# Fitting a nanobody to staphylococcal immunodominant antigen B

A site built mainly from exposed β-strands poses a difficult chemical problem. On immunodominant antigen B from Staphylococcus, acidic and neutral polar groups lie among scattered hydrophobic side chains. A binder must cover this surface while making up for the water it strips from each polar group.

The target sequence, possibly a single domain of the protein: MKKVIAATGVTLTLALSASVLPANNDAGNEAHAATQPYYNYTGYTANDSSFFVDPNFVRAVKYHNVTFNGYKIQGQHQAVPNSTKNIQVYDQLIAINKETNNAVSASFPINQGQISREAIENAYGTDYEFASEKNSKDTGMMTYEFDGSTVNIEIYHNMADSATIT

The starting nanobody (VHH): EVQLLESGGGEVQPGGSLRLSCAASGFTNGQGRMSWYRQAPGKQREWVSVIFFMGHAGYAESVKGRFTISRDNAKNTLYLQMSSLRAEDTAVYYCAKFYMPSGGKLKYYWGQGTLVTVKP

Co-folded model of the target and the binder:
Amino acid sequence: MKKVIAATGVTLTLALSASVLPANNDAGNEAHAATQPYYNYTGYTANDSSFFVDPNFVRAVKYHNVTFNGYKIQGQHQAVPNSTKNIQVYDQLIAINKETNNAVSASFPINQGQISREAIENAYGTDYEFASEKNSKDTGMMTYEFDGSTVNIEIYHNMADSATIT
Amino acid sequence: EVQLLESGGGEVQPGGSLRLSCAASGFTNGQGRMSWYRQAPGKQREWVSVIFFMGHAGYAESVKGRFTISRDNAKNTLYLQMSSLRAEDTAVYYCAKFYMPSGGKLKYYWGQGTLVTVKP
């Protein structure tokens, strides 16, 4: 459940309130994880979504090694008909395989107005499919397919509205 | 398998109100815009409203101010609150979700529809 306190932004040292957890990363700059990129995200994504275009996060996505609030995103092969449920953790929806308790995907909001389509292109590249209704050029879904990972980004007037990592 | 199931349709007098619901299941993420479409007898299916994950909403001009779309992301459920109903609102209403399954293509998925009849 999100709280109004989340609007106070990211603090580096205080994690008691889930709404103010910093975009504190345990990213692959550290020696014990130096051979494989990883990214562990905790807290709300809508308060400060800068992590989404952080090079460390992007590398971890491409390496399929991203964790949201303790749920490692294991991908579409975990999806089983009638055995998948969605749970809400902070402001994110985590799709869970009910039989294994492994996460399939995380869907999360992006801070309104924070991340443009151009910023996404700079961080993730230009090799994506864009699908829109009525041939819209500025509103639709960007889809990146990386080896083992899919990133879907809903674009509204050339700004990111939400994303899903699978 | 993904499914969308509409409910809440029925008969209503002009000026009345109805609330439609659409339960989504089998989707492996909560992302994707959700929409309502409708199809009157003998007419093509037409867009009614859309809502994005964060609640941005759009409406066809013919329903603006009378219909309110909403969604509950945790329950993966879409709603349409209809008020000030008119005879021309009579149609089968369809829920749609924009979704890309693994190994598939991004497309709309559709429910079976729920009938709304506004008596003359």

All structures here were computer models, and all outcomes were predictions drawn from them, not measurements. Each design was compared with its parent, the best design up to that point. Numbering is sequential along each chain and follows no antibody scheme. Substitutions are always in the binder, whose three binding loops are CDR1, CDR2 and CDR3.

## 1. Ser35Arg/Phe52Lys

Ser35 in CDR1 grazed target Glu133, while Phe52 in CDR2 lay against target Thr139, Glu154 and Tyr156. Making both basic was predicted to be very harmful. No reliable binding arrangement emerged, so neither substitution could be singled out, but adding positive charge near acidic residues was evidently not enough.

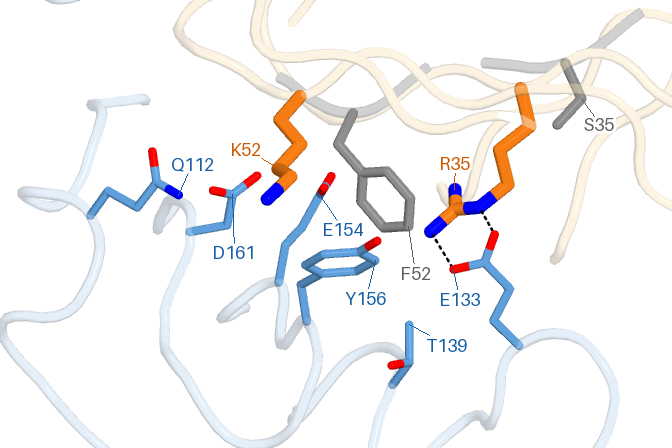
Phe52Lys and Ser35Arg near target Glu133, Thr139, Glu154 and Tyr156, with old side chains gray, new ones orange and target residues blue. These views use one predicted model apiece and draw its polar contacts as dashes; only those that persist from model to model count as bonds in the text.

## 2. Asn29Tyr/Tyr108Gln

Asn29 in CDR1 touched target Thr164, and Tyr108 in CDR3 both rested on and hydrogen-bonded to target Glu133. The pair was predicted to be helpful and was carried forward.

Tyr29 kept the old contact and added a hydrogen bond to target Asn152, while Gln108 bonded to target Glu133 with less bulk. Binder Ser35 and His56 gained hydrogen bonds to target Glu133 and Asp161, respectively. The richer polar network probably helped, although this comparison could not divide the credit.

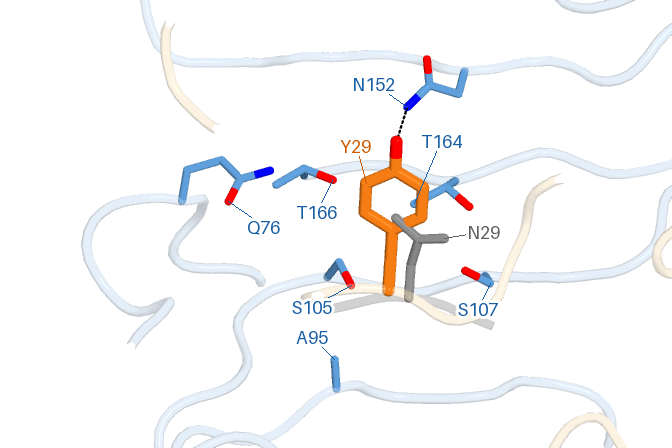
Asn29Tyr with target Ser107, Asn152 and Thr164.

## 3. Phe98Ile

The ring of Phe98 in CDR3 sat against target Ala131 and Glu133. Isoleucine was predicted to be severely harmful, and the complex could not be modeled with confidence. Both residues are hydrophobic, which suggested that the ring's size or flat shape mattered.

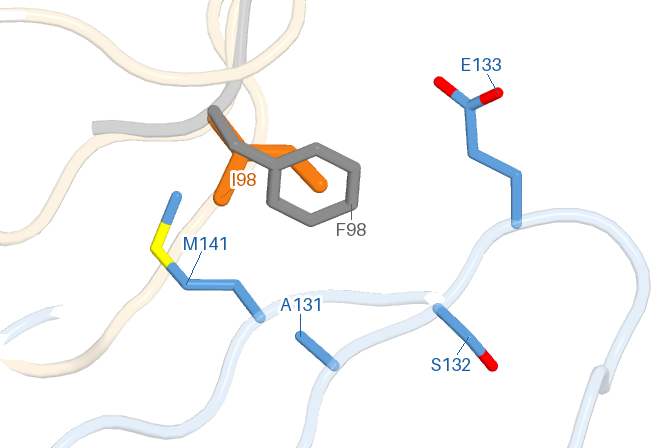
Phe98Ile beside target Ala131, Glu133 and Met141.

## 4. Tyr29Lys/Met54His

Tyr29 bonded to target Asn152 and touched Thr164. Met54 in CDR2 contacted target Pro109 and Asp161, with a backbone hydrogen bond to the latter. The prediction for replacing both was strongly harmful.

The binder shifted, leaving Lys29 just brushing target Asn86 and His54 touching only target Pro109. Lost hydrogen bonds in either loop could have been responsible.

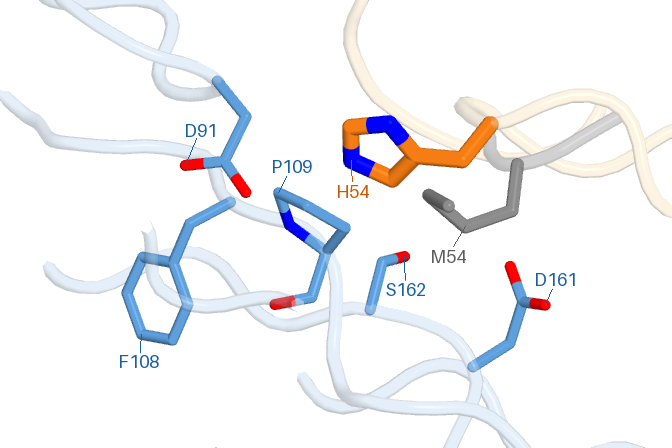
Met54His near target Pro109 and Asp161.

## 5. Tyr29Phe

This substitution removed only the hydroxyl from Tyr29, the partner of target Asn152 and Thr164. It was predicted to be harmful.

Phe29 lost both partners and made only a glancing contact with target Asn86, and binder Gln31 also parted from target Asn152. The hydroxyl therefore seemed to hold this stretch of CDR1 in place.

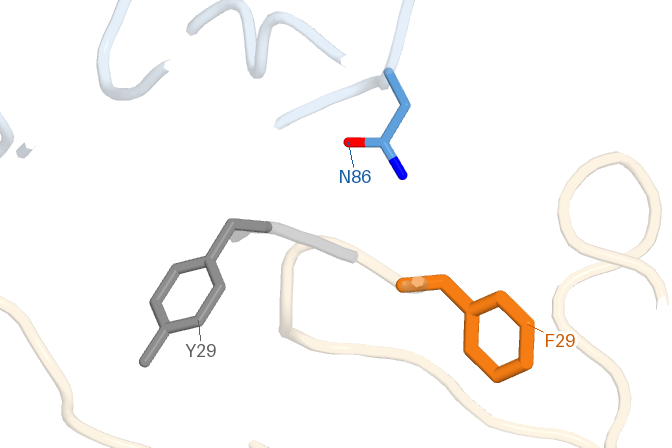
Tyr29Phe near target Asn86, with the old binder superimposed on the new pose.

## 6. His56Phe/Met100Thr

His56 in CDR2 leaned on target Tyr156 and hydrogen-bonded to Asp161. Met100 in CDR3 stretched across target Thr143, Glu145 and Thr150. Together, the substitutions were predicted to be very harmful.

There was no dependable model to inspect. Phenylalanine lacks histidine's hydrogen-bonding nitrogens and threonine lacks methionine's reach, so either or both may have contributed.

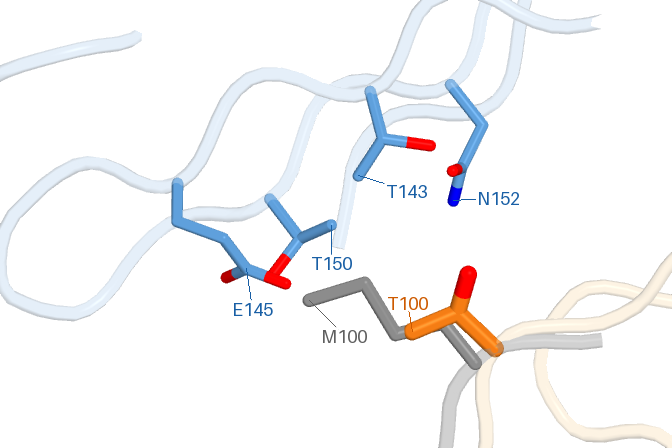
Met100Thr with target Thr143, Glu145 and Thr150.

## 7. Gln31Tyr

Gln31 in CDR1 hydrogen-bonded to the backbone of target Asn152, Ser162 and Thr164, and to the side chains of the last two. Tyrosine here was predicted to be harmful.

The new ring lay on target Leu93 and made none of those bonds. A flexible amide, able to donate and accept hydrogen bonds, probably suited these strands better than a rigid phenol.

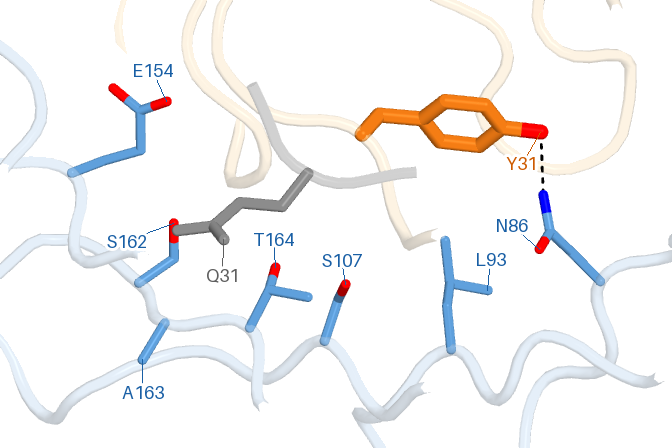
Gln31Tyr among target Leu93, Ser162, Ala163 and Thr164.

## 8. Val50Asn

Val50 in CDR2 scarcely reached target Glu133. Asparagine was predicted to be helpful, and this design became the parent.

Asn50 hydrogen-bonded to target Glu133, and binder Arg33 gained a salt bridge to the same carboxylate. The amide may have helped organize a polar cluster around that charge.

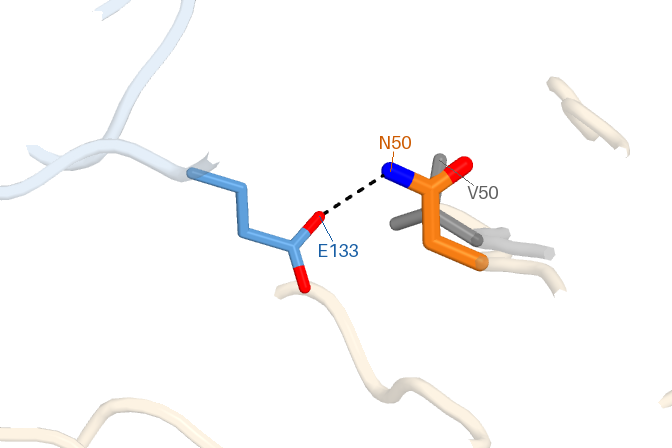
Val50Asn beside target Glu133.

## 9. Leu106Ala

Leu106 in CDR3 covered target Ala131 and Met141 and made a backbone hydrogen bond to target Glu129. Shortening it was predicted to be harmful.

Ala106 only skimmed target Ala131, and binder Ser35 and Asn50 lost their bonds to target Glu133. A longer side chain probably filled space that supported the neighboring contacts.

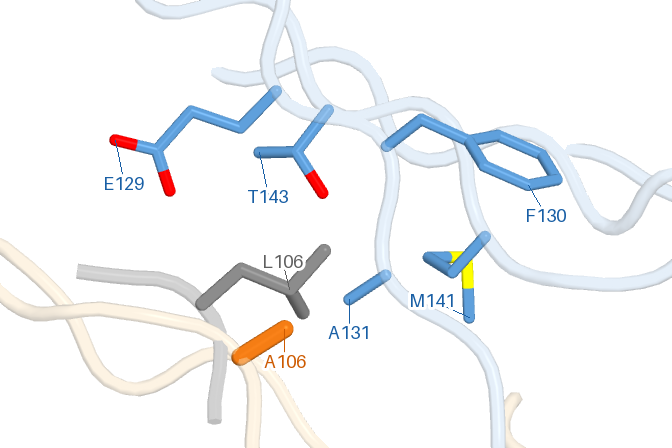
Leu106Ala with target Glu129, Ala131 and Met141.

## 10. Tyr99Asp

Tyr99 in CDR3 made only a faint contact with target Gln76. Aspartate was predicted to be highly harmful.

Asp99 found no lasting partner, the binder moved, and its Thr28 lost hold of target Gln76 and Ala79. Tyrosine's own contact was too slight to explain this. The ring may have supported the loop's shape, or the added negative charge may have been unfavorable at this acidic site.

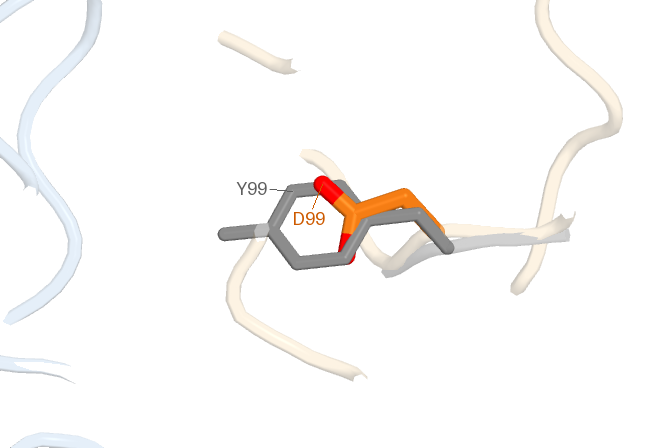
Tyr99Asp, with the old binder superimposed on the new pose and no target residue near enough to draw.

## 11. Phe52Gln

Phe52 still rested against target Thr139, Glu154 and Tyr156. The change to glutamine was predicted to be helpful and was kept.

Gln52 preserved the packing with target Glu154 and Tyr156 and added a hydrogen bond to target Asp161. Between carboxylates, a neutral hydrogen-bond donor plausibly fitted better than a nonpolar ring.

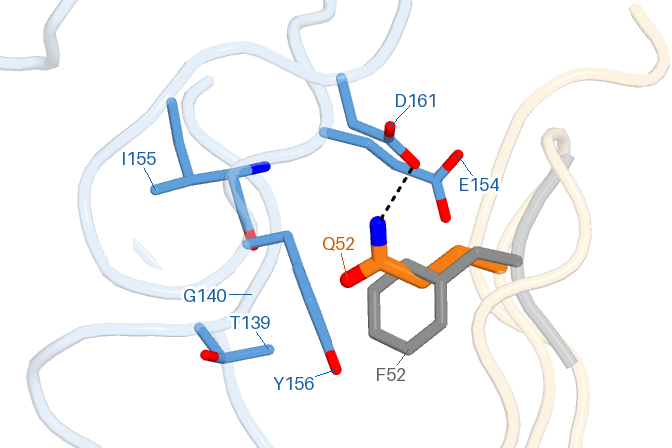
Phe52Gln among target Thr139, Glu154, Tyr156 and Asp161.

## 12. Arg33His

Arg33 in CDR1 formed a salt bridge with target Glu133 and a backbone hydrogen bond with target Glu154. Histidine was predicted to be harmless but no real gain, so the parent kept arginine.

His33 retained only the backbone bond, while binder Gln52 traded target Asp161 for the backbone of Ile155. The salt bridge apparently had little net value, perhaps because desolvating its charges offset their attraction.

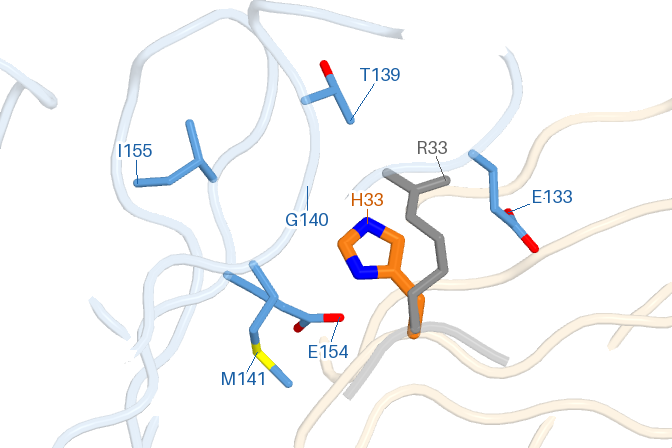
Arg33His near target Glu133, Glu154 and Ile155.

## 13. Gln108Tyr

Gln108 hydrogen-bonded to target Glu133. Restoring the starting tyrosine was predicted to be harmful.

Tyr108 kept that bond and added packing, but binder Leu106 lost its backbone bond to target Glu129. The larger ring may have displaced nearby CDR3 residues. This also suggested that glutamine had contributed to the gain in design 2.

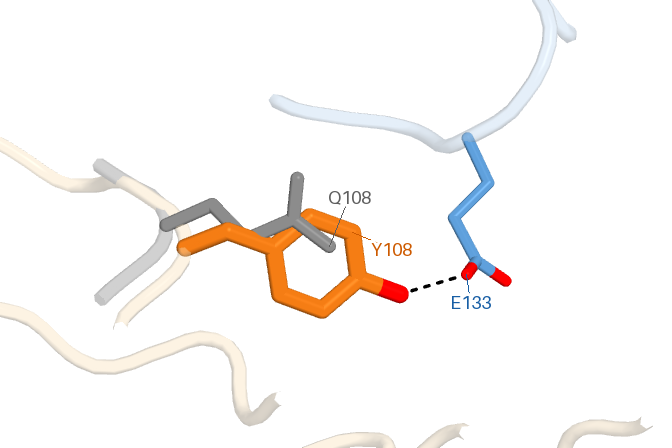
Gln108Tyr beside target Glu133.

## 14. Tyr29Ala/Gln108Ile

Tyr29 engaged target Asn152 and Thr164, and Gln108 bonded to target Glu133. Making both positions aliphatic was predicted to be very harmful.

Ala29 had only marginal contacts, Ile108 had no persistent ones, and binder Gln31 lost bonds to target Asn152 and Ser162. Removing hydrogen-bonding side chains was the likely cause, though each substitution's share remained unknown.

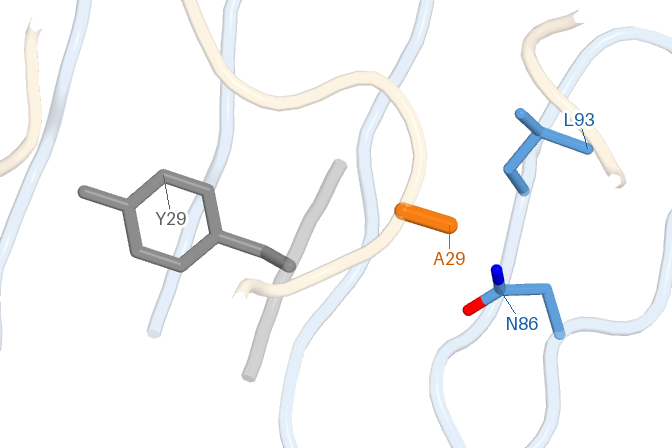
Tyr29Ala near target Asn86 and Leu93, with the old binder superimposed on the new pose.

## 15. Leu106Gln

Leu106 lay over target Ala131 and Met141, with a backbone bond to target Glu129. Glutamine was predicted to be essentially neutral and was not adopted.

Gln106 still touched target Ala131 and exchanged the other contacts for a hydrogen bond to target Thr143. Taken with the alanine result, this suggested that reach mattered more here than hydrophobicity.

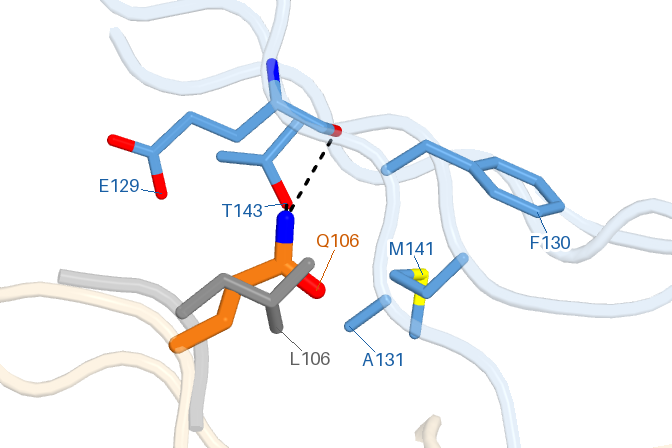
Leu106Gln with target Ala131, Met141 and Thr143.

## 16. Arg33His/Asn50Val

Arg33 and Asn50 both held target Glu133, by a salt bridge and a hydrogen bond, respectively. Replacing them together was predicted to be helpful, and both substitutions were kept.

His33 settled against target Ala131 and retained the backbone bond to target Glu154. Val50 and the binder's framework residue Trp47 now packed against target Glu133. Since histidine alone had been neutral, the preference at position 50 seemed to depend on its surroundings. Asparagine may have suited a polar cluster with arginine, whereas the smaller histidine may have let valine pack more closely.

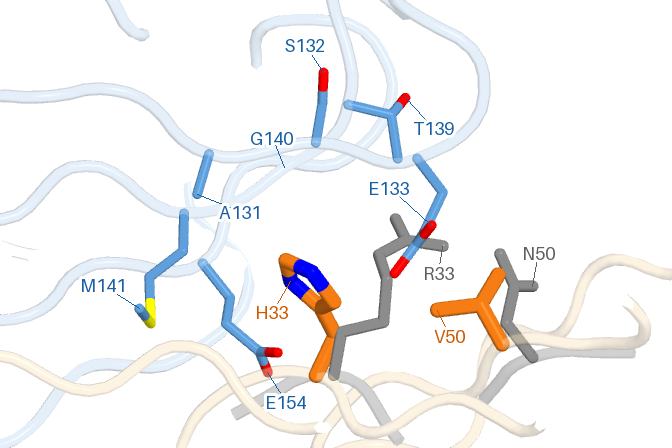
Arg33His and Asn50Val near target Ala131, Glu133 and Glu154.

## What the target wants from a binder

Design 16 was the best overall and was predicted to bind far better than the start. It carried Asn29Tyr/Arg33His/Phe52Gln/Tyr108Gln, with position 50 back at valine.

Its sequence: EVQLLESGGGEVQPGGSLRLSCAASGFTYGQGHMSWYRQAPGKQREWVSVIQFMGHAGYAESVKGRFTISRDNAKNTLYLQMSSLRAEDTAVYYCAKFYMPSGGKLKQYWGQGTLVTVKP

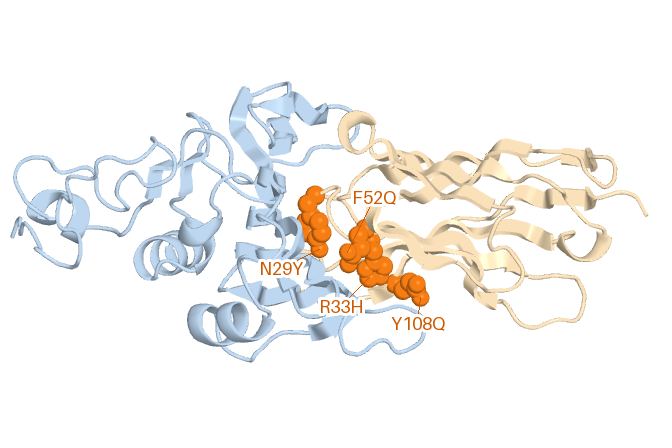
The final complex, with the target pale blue, the binder pale orange and side chains that differ from the start as orange spheres.

The predictions favored neutral hydrogen-bonding side chains facing the target's polar groups. In CDR1, Tyr29 offered its hydroxyl to target Asn152, and Gln31 offered its amide to target Ser162 and Thr164. Glutamine was also preferred to an aromatic ring at binder position 52, beside target Glu154 and Ile155, and at position 108, although Gln108 had no steady contact in the final model.

For packing, they favored the ring of Phe98 on target Ala131, a side chain longer than alanine at position 106, and His33 paired with Val50 near target Glu133. They also favored keeping Tyr99 despite its minimal contact. Met54, His56 and Met100 appeared worth retaining, but were changed only in pairs.

The changes to avoid were stripping hydrogen-bonding groups from CDR1, putting a bulky ring at position 31 and removing the rings at 98 or 99. Every design that introduced lysine, arginine or aspartate was also predicted to be much worse, although charge was never isolated as the cause.